Editing an antibody Fv against a DUF1842 domain-containing protein

The binder covers a patch of neighbouring strands on its target, a DUF1842 domain-containing protein, along with an adjoining loop rich in glycine and phenylalanine. All structures and outcomes here are model predictions, and none comes from an experiment.

Target sequence: MSDLLAGAYLAKGTIGNVGTPGAPIASFSLVVVPSQNSVSGTVVITQAVHGPDSHIVVPVTGKIYATGFGQFTQVVSLKGQYVHTFPPPAIGAFLADFDAHLAIDGSWNGTGGFSYYQHDIENVPVKAAANLQAELA

Starting Fv: VH: QVQLVQSGAEVKKPGASVKVSCKASGYTSTDLTMNWMRQAPGQGLEWMGWIHPEFGVTKYADKFQGRVTFTLDTSISTAYMELSRLRSDDTAVYYCARQGSPKQIFAYWGQGTLVTVSS VL: DVVMTQSPLSLPVTLGQPASISCRSSQSLVDSDGNNYLHWYLQKPGQSPQLLIYKASNRFSGVPDRFSGSGSGTDFTLKISRVEAEDVGVYYCMQSLSFPLTFGQGTKLEIK

Here is the predicted structure of the unmutated complex.
């Protein structure tokens, strides 16, 4: 507690059914500052479909709280906006919302969901990427 | 200090649904879970699941998955538990409970809501 | 599921005498941080449960100091140093380490 900035760390991983054909996957890269209950970074949404929605980059901010349970020890909320362009032949763009909610352990594994534009993805795995949690400690 | 006040007793027929409310007042934190338990007559306590009031994230016990829904109305500081396709063995007192801190699990309890399911 | 086993299930006690209630879990309730995810509740007749002890040994605010909790891992004990009439009710242990959260079957304390 005496060095609040030394507690910041990087969390990377995925939200989604990795390995399911066509499933949208949200890949996160986040700086977590537990002493401030804050999270910020980037989410990249990918899916194996045709068109412009195959790769979406979202700057995000959010909150993280301890649950007090031994399982799913933390909850995370992420919010952001991105420029949504309509697929051809439509013309135009607007700011679309991104939201995610996670229930995870201390290693950032668990369950969650996310929504973007008109899509809602619920009750999918959250999995940490290898090699991330040691690098900011 | 923190008070949880639940809706009144209900009598339901098999196959119906029930929705129990739990209104929080006094000092409350939005970063701690609201939990639901039930207690059949003469029986022990059974955890049904939780909802996180800030995010609306839910976790249901497997036994109730597909029949129970937790919701929130943050404008009136009220949580709801809805149980569908009721059976006679769903007769119980239903409790809401909140943490007092991350360590103080179920520090505050509602008064309980008796739900009776009978033909 | 973690099974929580209490003993005894029925506990008649003379006023002013000590009482002890055992709770055993089917798996360790200690996490890597050294915390025991075990809690004790009292349900007095006709009332909602109330928190007595959290994280194995910490008394909740307003709980008399005649109540104490001890134990670690799989074996836990709630002790009442001198039983009073207001202590009548059913005592439950509960684990919060893994989901589903589970309660012991309860110990009914009565004055004999």
């Amino acid at each position: 507690m005496s060095d609040l900035l030394a507690g910041a760390y990087l969390a990377k991983g995925t939200i989604g059914n990795v390995g399911t054909p066509g499933a949208p996957i949200a890949s996160f890269s986040l700086v977590v500052v537990p002493s401030q209950n804050s999270v910020s970074g980037t989410v990249v949404i990918t899916q194996a479909v045709h068109g412009p929605d195959s790769h979406i980059v979202v700057p995000v901010t959010g909150k993280i709280y301890a649950t007090g349970f031994g399982q799913f020890t933390q909850v995370v909320s992420l919010k952001g906006q991105y420029v949504h362009t309509f697929p051809p032949p439509a013309i135009g763009a607007f700011l679309a919302d991104f939201d995610a909610h996670l229930a995870i352990d201390g290693s950032w594994n668990g369950t969650g969901g996310f929504s973007y534009y008109q899509h809602d993805i619920e009750n999918v795995p959250v999995k940490a990427a290898a090699n991330l949690q040691a690098e900011l400690a | 200090q923190v008070q949880l006040v639940q809706s009144g007793a209900e009598v339901k027929k098999p196959g119906a649904s029930v929705k129990v409310s739990c209104k929080a007042s006094g000092y409350t934190s939005t970063d701690l879970t609201m939990n639901w338990m039930r207690q059949a007559p003469g029986q022990g306590l059974e955890w049904m699941g939780w909802i996180h009031p800030e995010f609306g994230v839910t976790k249901y016990a497997d036994k109730f998955q597909g029949r129970v829904t937790f919701t929130l109305d943050t404008s009136i500081s009220t949580a709801y538990m809805e149980l569908s396709r009721l059976r006679s063995d769903d007769t119980a007192v239903y409790y809401c409970a909140r943490q007092g801190s991350p360590k103080q699990i179920f520090a505050y309890w509602g008064q309980g809501t008796l739900v009776t399911v009978s033909s | 599921d973690v099974v929580m086993t209490q003993s005894p299930l029925s506990l008649p006690v003379t006023l002013g005498q000590p009482a002890s209630i055992s709770c055993r879990s089917s798996q360790s309730l200690v996490d890597s941080d050294g915390n025991n995810y075990l809690h004790w509740y009292l349900q007095k007749p006709g009332q909602s449960p109330q928190l007595l002890i959290y994280k194995a040994s910490n008394r909740f605010s307003g709980v008399p100091d005649r109540f104490s909790g001890s134990g670690s891992g799989t074996d836990f004990t709630l002790k009442i140093s001198r039983v009073e009439a207001e202590d009548v009710g059913v005592y439950y242990c509960m684990q919060s380490l893994s989901f589903p959260l589970t309660f012991g079957q309860g110990t009914k304390l009565e004055i004999k």

Numbering runs sequentially along each chain. Binder residues are marked VH or VL, and unmarked residues belong to the target. Each variant is built from and compared with the reference, the best design so far.

1. Problem: What does VH D31W do in CDR-H1? Solution: It ranks far worse than the starting design, which remains the reference. The aspartate rests against target Y65, whereas the tryptophan variant cannot be placed reliably. Excess bulk or lost charge may be responsible.

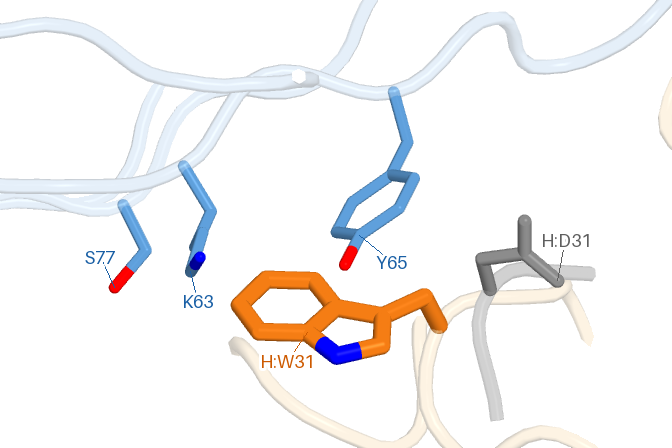
VH D31W near target K63, Y65 and S77, with the old side chain gray, the new one orange and target residues blue. Only one of the repeated predictions is pictured each time, with dashes for its possible hydrogen bonds; a bond that most other predictions lack is treated as absent in the text.

2. Problem: How do VH I105F and VL L97E fare together? Solution: They are predicted to be highly damaging. In the reference, VH I105 touches F69 and VL L97 shares a backbone hydrogen bond with Q71. The variant's modelled complex is too uncertain to implicate either the larger ring or the new charge.

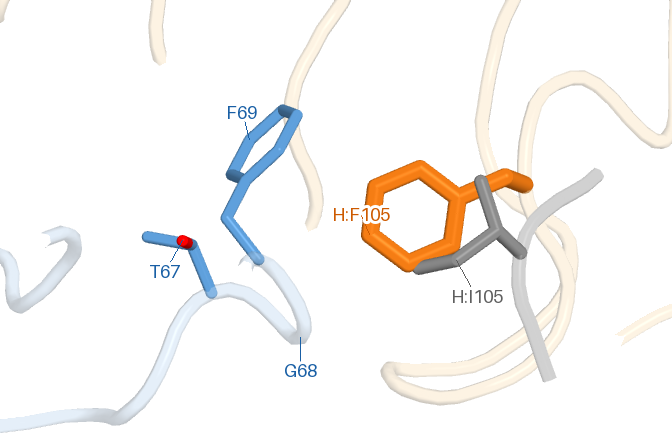
VH I105F beside target T67, G68 and F69.

3. Problem: What about VH E54R with VL F99Y? Solution: The pair is expected to reduce affinity sharply. Beforehand, VH E54 only grazes K63 and Y65, while VL F99 lies against F69, Q71 and F72. No dependable arrangement emerges afterwards, so the charge reversal and the added hydroxyl both remain possible causes.

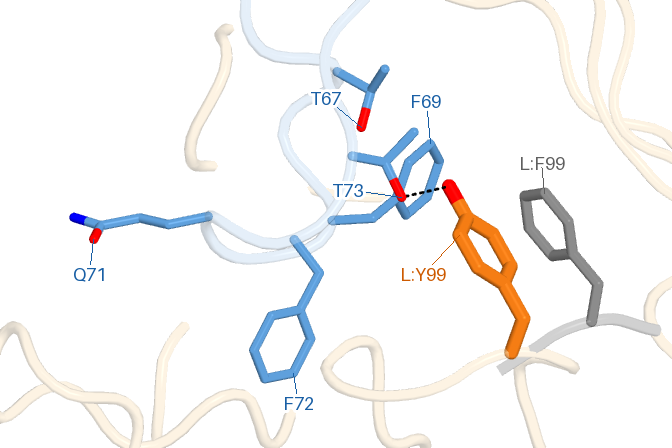
VL F99Y among target F69, Q71 and F72.

4. Problem: What follows from VH F55L in CDR-H2? Solution: The edit is predicted to improve binding and enters the reference. Leucine keeps the contacts with Y65, V75, V76 and S77, gives up packing against K63 and H101, and gains a hydrogen bond from its backbone to H101. A smaller hydrophobic side chain may settle more easily onto these strands.

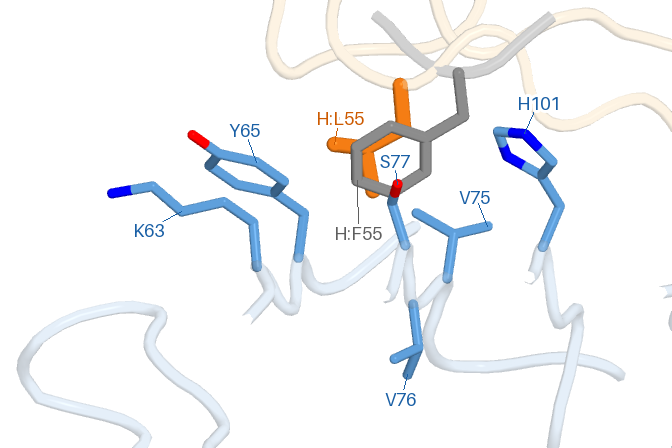
VH F55L against target Y65, V75, S77 and H101.

5. Problem: How does VH P102Q with VL Y37G compare? Solution: It ranks worse. VH P102 brushes T67 and G68, and VL Y37 covers F69 and G70, but neither replacement holds a lasting contact. The bond from VH L55 to H101 also disappears. Losing the tyrosine ring is a plausible cost, though it is not tested alone here.

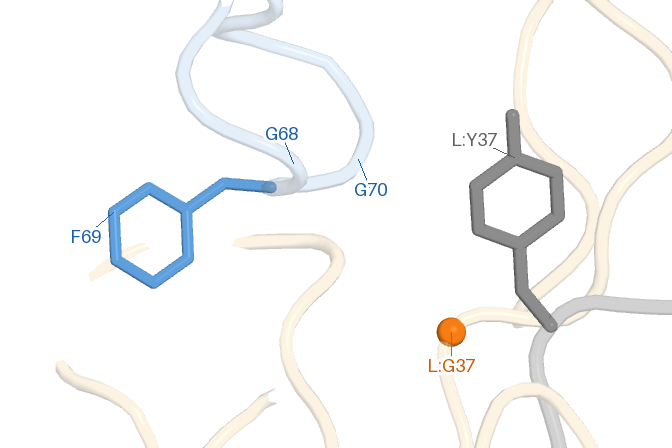
VL Y37G beside target G68, F69 and G70.

6. Problem: What is the effect of VL L101F in CDR-L3? Solution: It is predicted to be neutral, so the reference stands. Either side chain meets F69, and VH Q99 now touches that ring too, without an evident benefit.

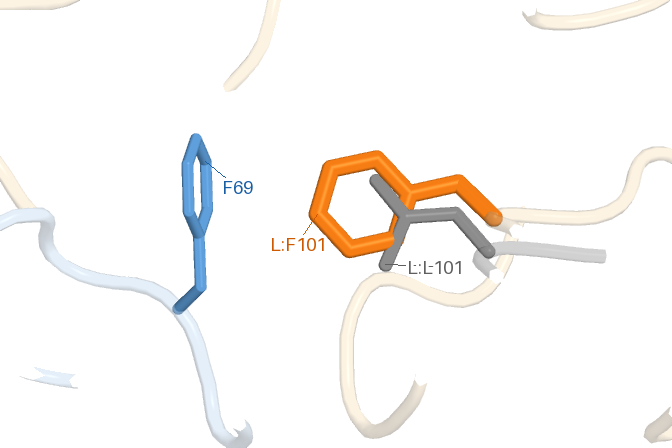
VL L101F next to target F69.

7. Problem: Where do VH P53L and VH Q104E leave the design? Solution: It ranks better, and both edits carry forward. Neither position steadily touches the target before or after. Elsewhere, VH Q99 gains contact with F69 and VH L55 loses its bond to H101. These contacts do not explain the gain, which might reflect altered loop shape or charge.

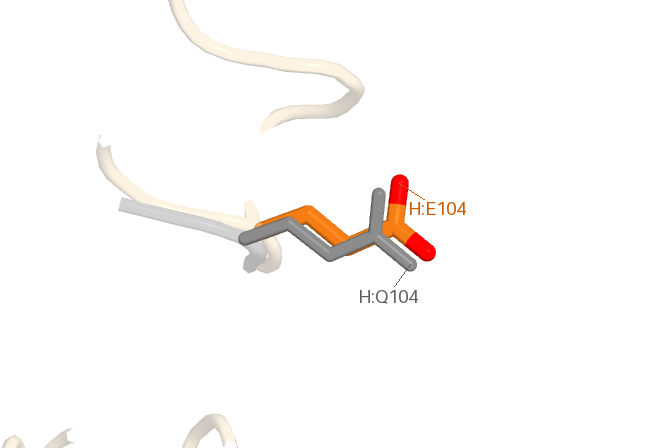
VH Q104E, with no target residue near enough to draw.

8. Problem: What happens with VL L97I? Solution: Binding is predicted to be impaired. The backbone hydrogen bond with Q71 survives, but leucine's contact with G70 is lost. Isoleucine branches closer to the backbone and may fit this loop less well.

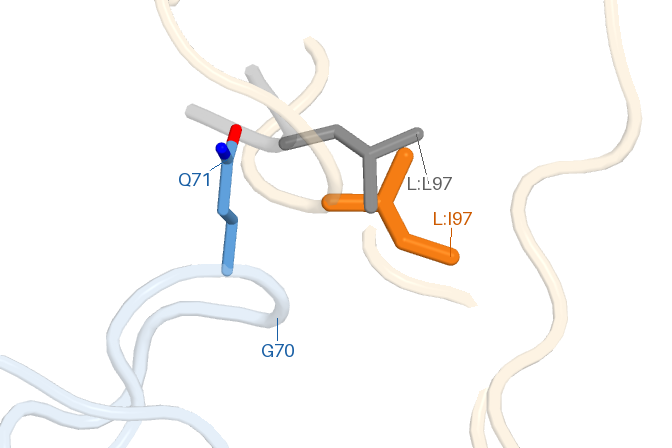
VL L97I beside target G70 and Q71.

9. Problem: What comes of pairing VH V57S with VL F99I? Solution: The combination is predicted to be strongly deleterious. Serine retains H101 but loses V75, while isoleucine retains Q71 and F72 but loses F69. VH Q99 also parts from F69. Thinner hydrophobic coverage of both strand and loop probably contributes.

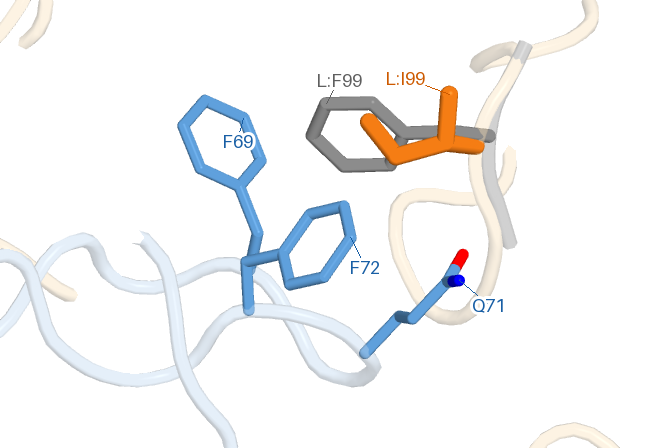
VL F99I with target F69, Q71 and F72.

10. Problem: How do VL F99H and VL L101F perform together? Solution: They are expected to enhance affinity, and this variant becomes the reference. Histidine keeps the backbone bond to Q71 and the F72 contact but no longer leans on F69 or Q71, while VL F101 touches F69 as leucine does. The smaller ring may leave room for the larger one, although histidine is never added alone.

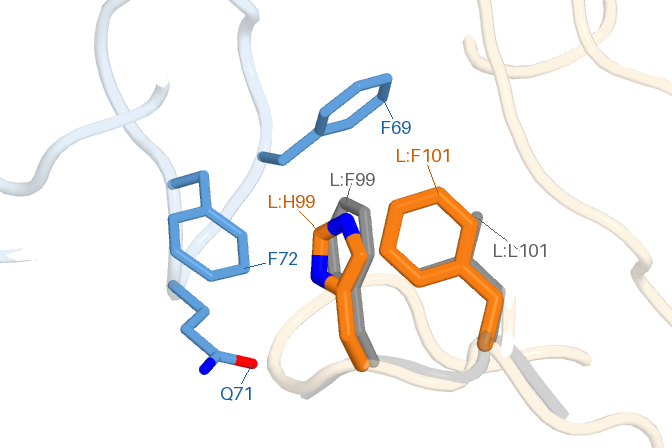
VL F99H and VL L101F around target F69, Q71 and F72.

11. Problem: What if VH L53P and VL H99F restore two starting residues? Solution: The variant ranks far worse. VL F99 regains packing against F69 and Q71, VH position 53 stays off the target, and VH L55 loses K63. Proline may constrain CDR-H2, or the two VL phenylalanines may crowd each other.

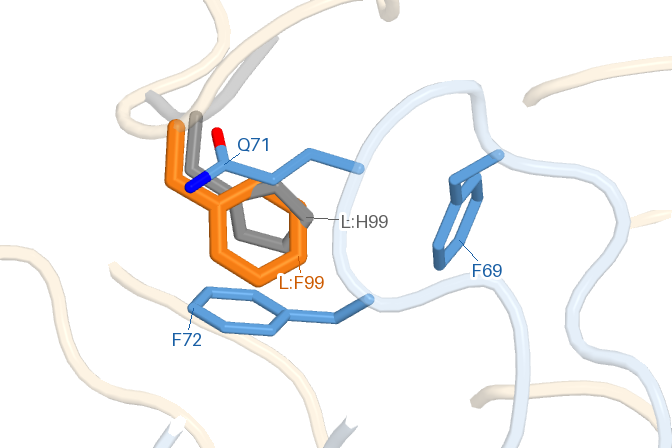
VL H99F near target F69, Q71 and F72.

12. Problem: How does VH V57T affect the design? Solution: It is expected to reduce affinity. Valine contacts V75 and H101, whereas threonine reaches only V75. The two are similar in shape, which suggests that a methyl suits this spot better than a hydroxyl.

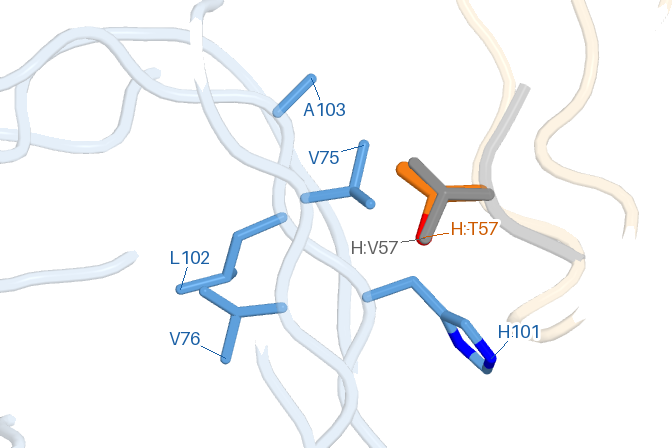
VH V57T near target V75, H101 and A103.

13. Problem: What results from VH W50F with VH L55I? Solution: The pair is predicted to be deleterious. The smaller aromatic still meets F69 and V75, and isoleucine keeps leucine's partners except K63. Reduced ring area, altered branching or both could account for the decline.

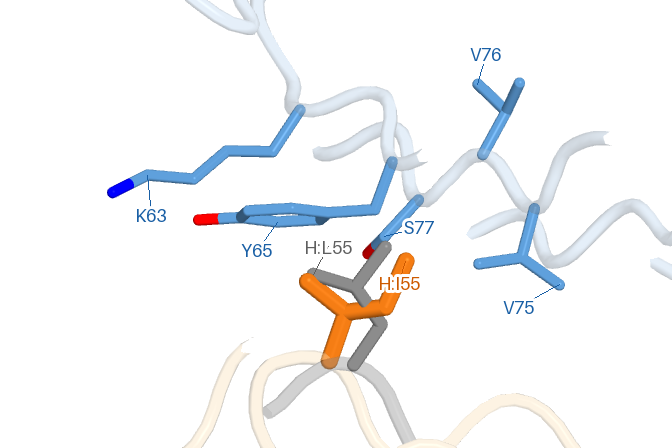
VH L55I against target K63, Y65, V75 and S77.

14. Problem: How is VL Y37R received in CDR-L1? Solution: It is predicted to impair binding severely. Arginine forms a hydrogen bond to the G68 backbone but abandons tyrosine's contacts with F69 and G70. The polar bond apparently cannot replace a flat ring lying over the loop.

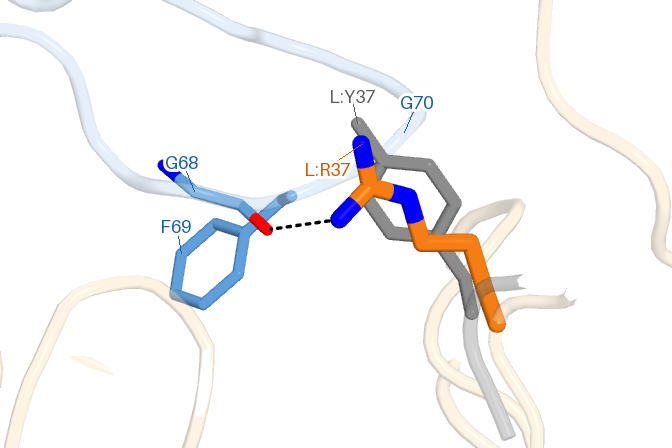
VL Y37R beside target G68, F69 and G70.

15. Problem: Where does VH L53P with VH L55F rank? Solution: Far worse than the reference. Proline makes no lasting contact, like the leucine it replaces, and phenylalanine loses V76. VH H52 and VH E54 both let go of Y65, suggesting that the edits shift CDR-H2 on the strands.

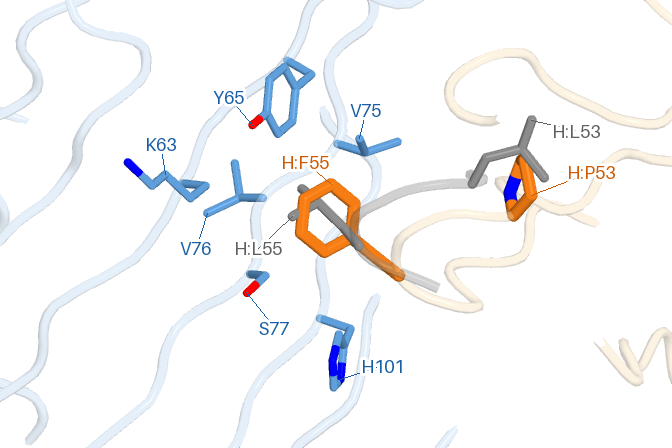
VH L55F and VH L53P near target Y65, V75 and V76.

16. Problem: What does VH L55W bring? Solution: A large loss of affinity is expected. Tryptophan keeps K63, Y65 and S77 and reaches H101, but leaves V75 and V76. Its double ring seems too bulky to sit where leucine does.

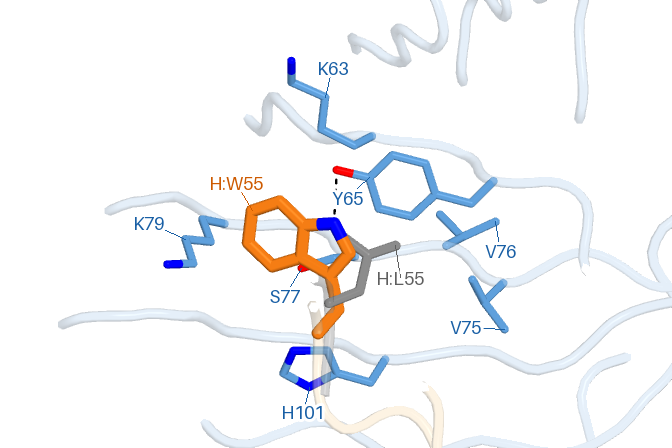
VH L55W with target Y65, V75, V76 and H101.

17. Problem: How do VH L55F and VL H99F behave in combination? Solution: They are predicted to be very damaging. VH F55 adds contact with H101, and VL F99 with F69 and Q71. However, VH V57 loses V75 and VH K59 loses a hydrogen bond to T111, so the larger side chains may gain contacts by displacing their neighbours.

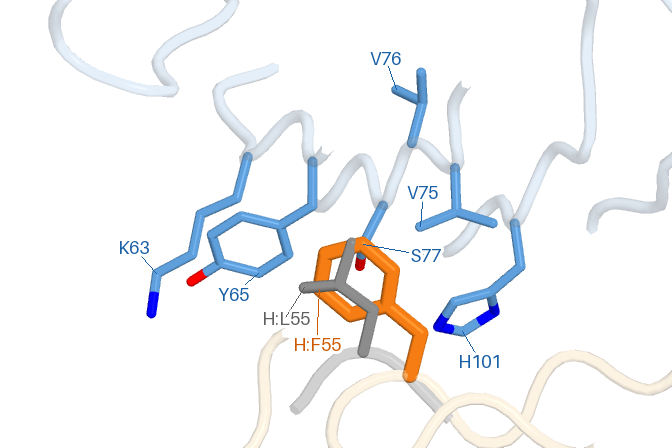
VH L55F against target K63, Y65, V75 and H101.

The best design overall is variant 10, carrying VH P53L, VH F55L, VH Q104E, VL F99H and VL L101F. It ranks far better than the start, and its interface is modelled with confidence.

Final Fv: VH: QVQLVQSGAEVKKPGASVKVSCKASGYTSTDLTMNWMRQAPGQGLEWMGWIHLELGVTKYADKFQGRVTFTLDTSISTAYMELSRLRSDDTAVYYCARQGSPKEIFAYWGQGTLVTVSS VL: DVVMTQSPLSLPVTLGQPASISCRSSQSLVDSDGNNYLHWYLQKPGQSPQLLIYKASNRFSGVPDRFSGSGSGTDFTLKISRVEAEDVGVYYCMQSLSHPFTFGQGTKLEIK

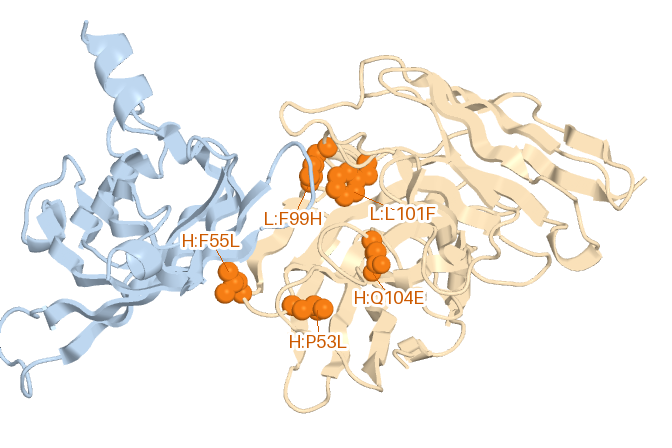
The whole final complex, with the target pale blue, the binder pale orange and side chains that differ from the start as orange spheres.

On the target's loop, the predictions favor surrounding F69 with aromatic and aliphatic side chains: VH W50, VH I105, VL Y37 and VL F101, supported by VH T33 and VH Q99. Backbone hydrogen bonds from VL S96, VL L97 and VL H99 hold G70 and Q71. Leucine is preferred to isoleucine at VL 97, and histidine at VL 99 is favored alongside VL F101.

On the strands, they favor compact hydrophobic residues, with leucine at VH 55 against Y65 and V75, and valine at VH 57 against V75 and H101. VH L53 and VH E104 are favored as a pair despite lacking steady target contacts. The predictions argue against large aromatics at VH 55, tryptophan at VH 31, hydroxyl side chains at VH 57 and removal of the ring at VL 37, even in exchange for a hydrogen bond.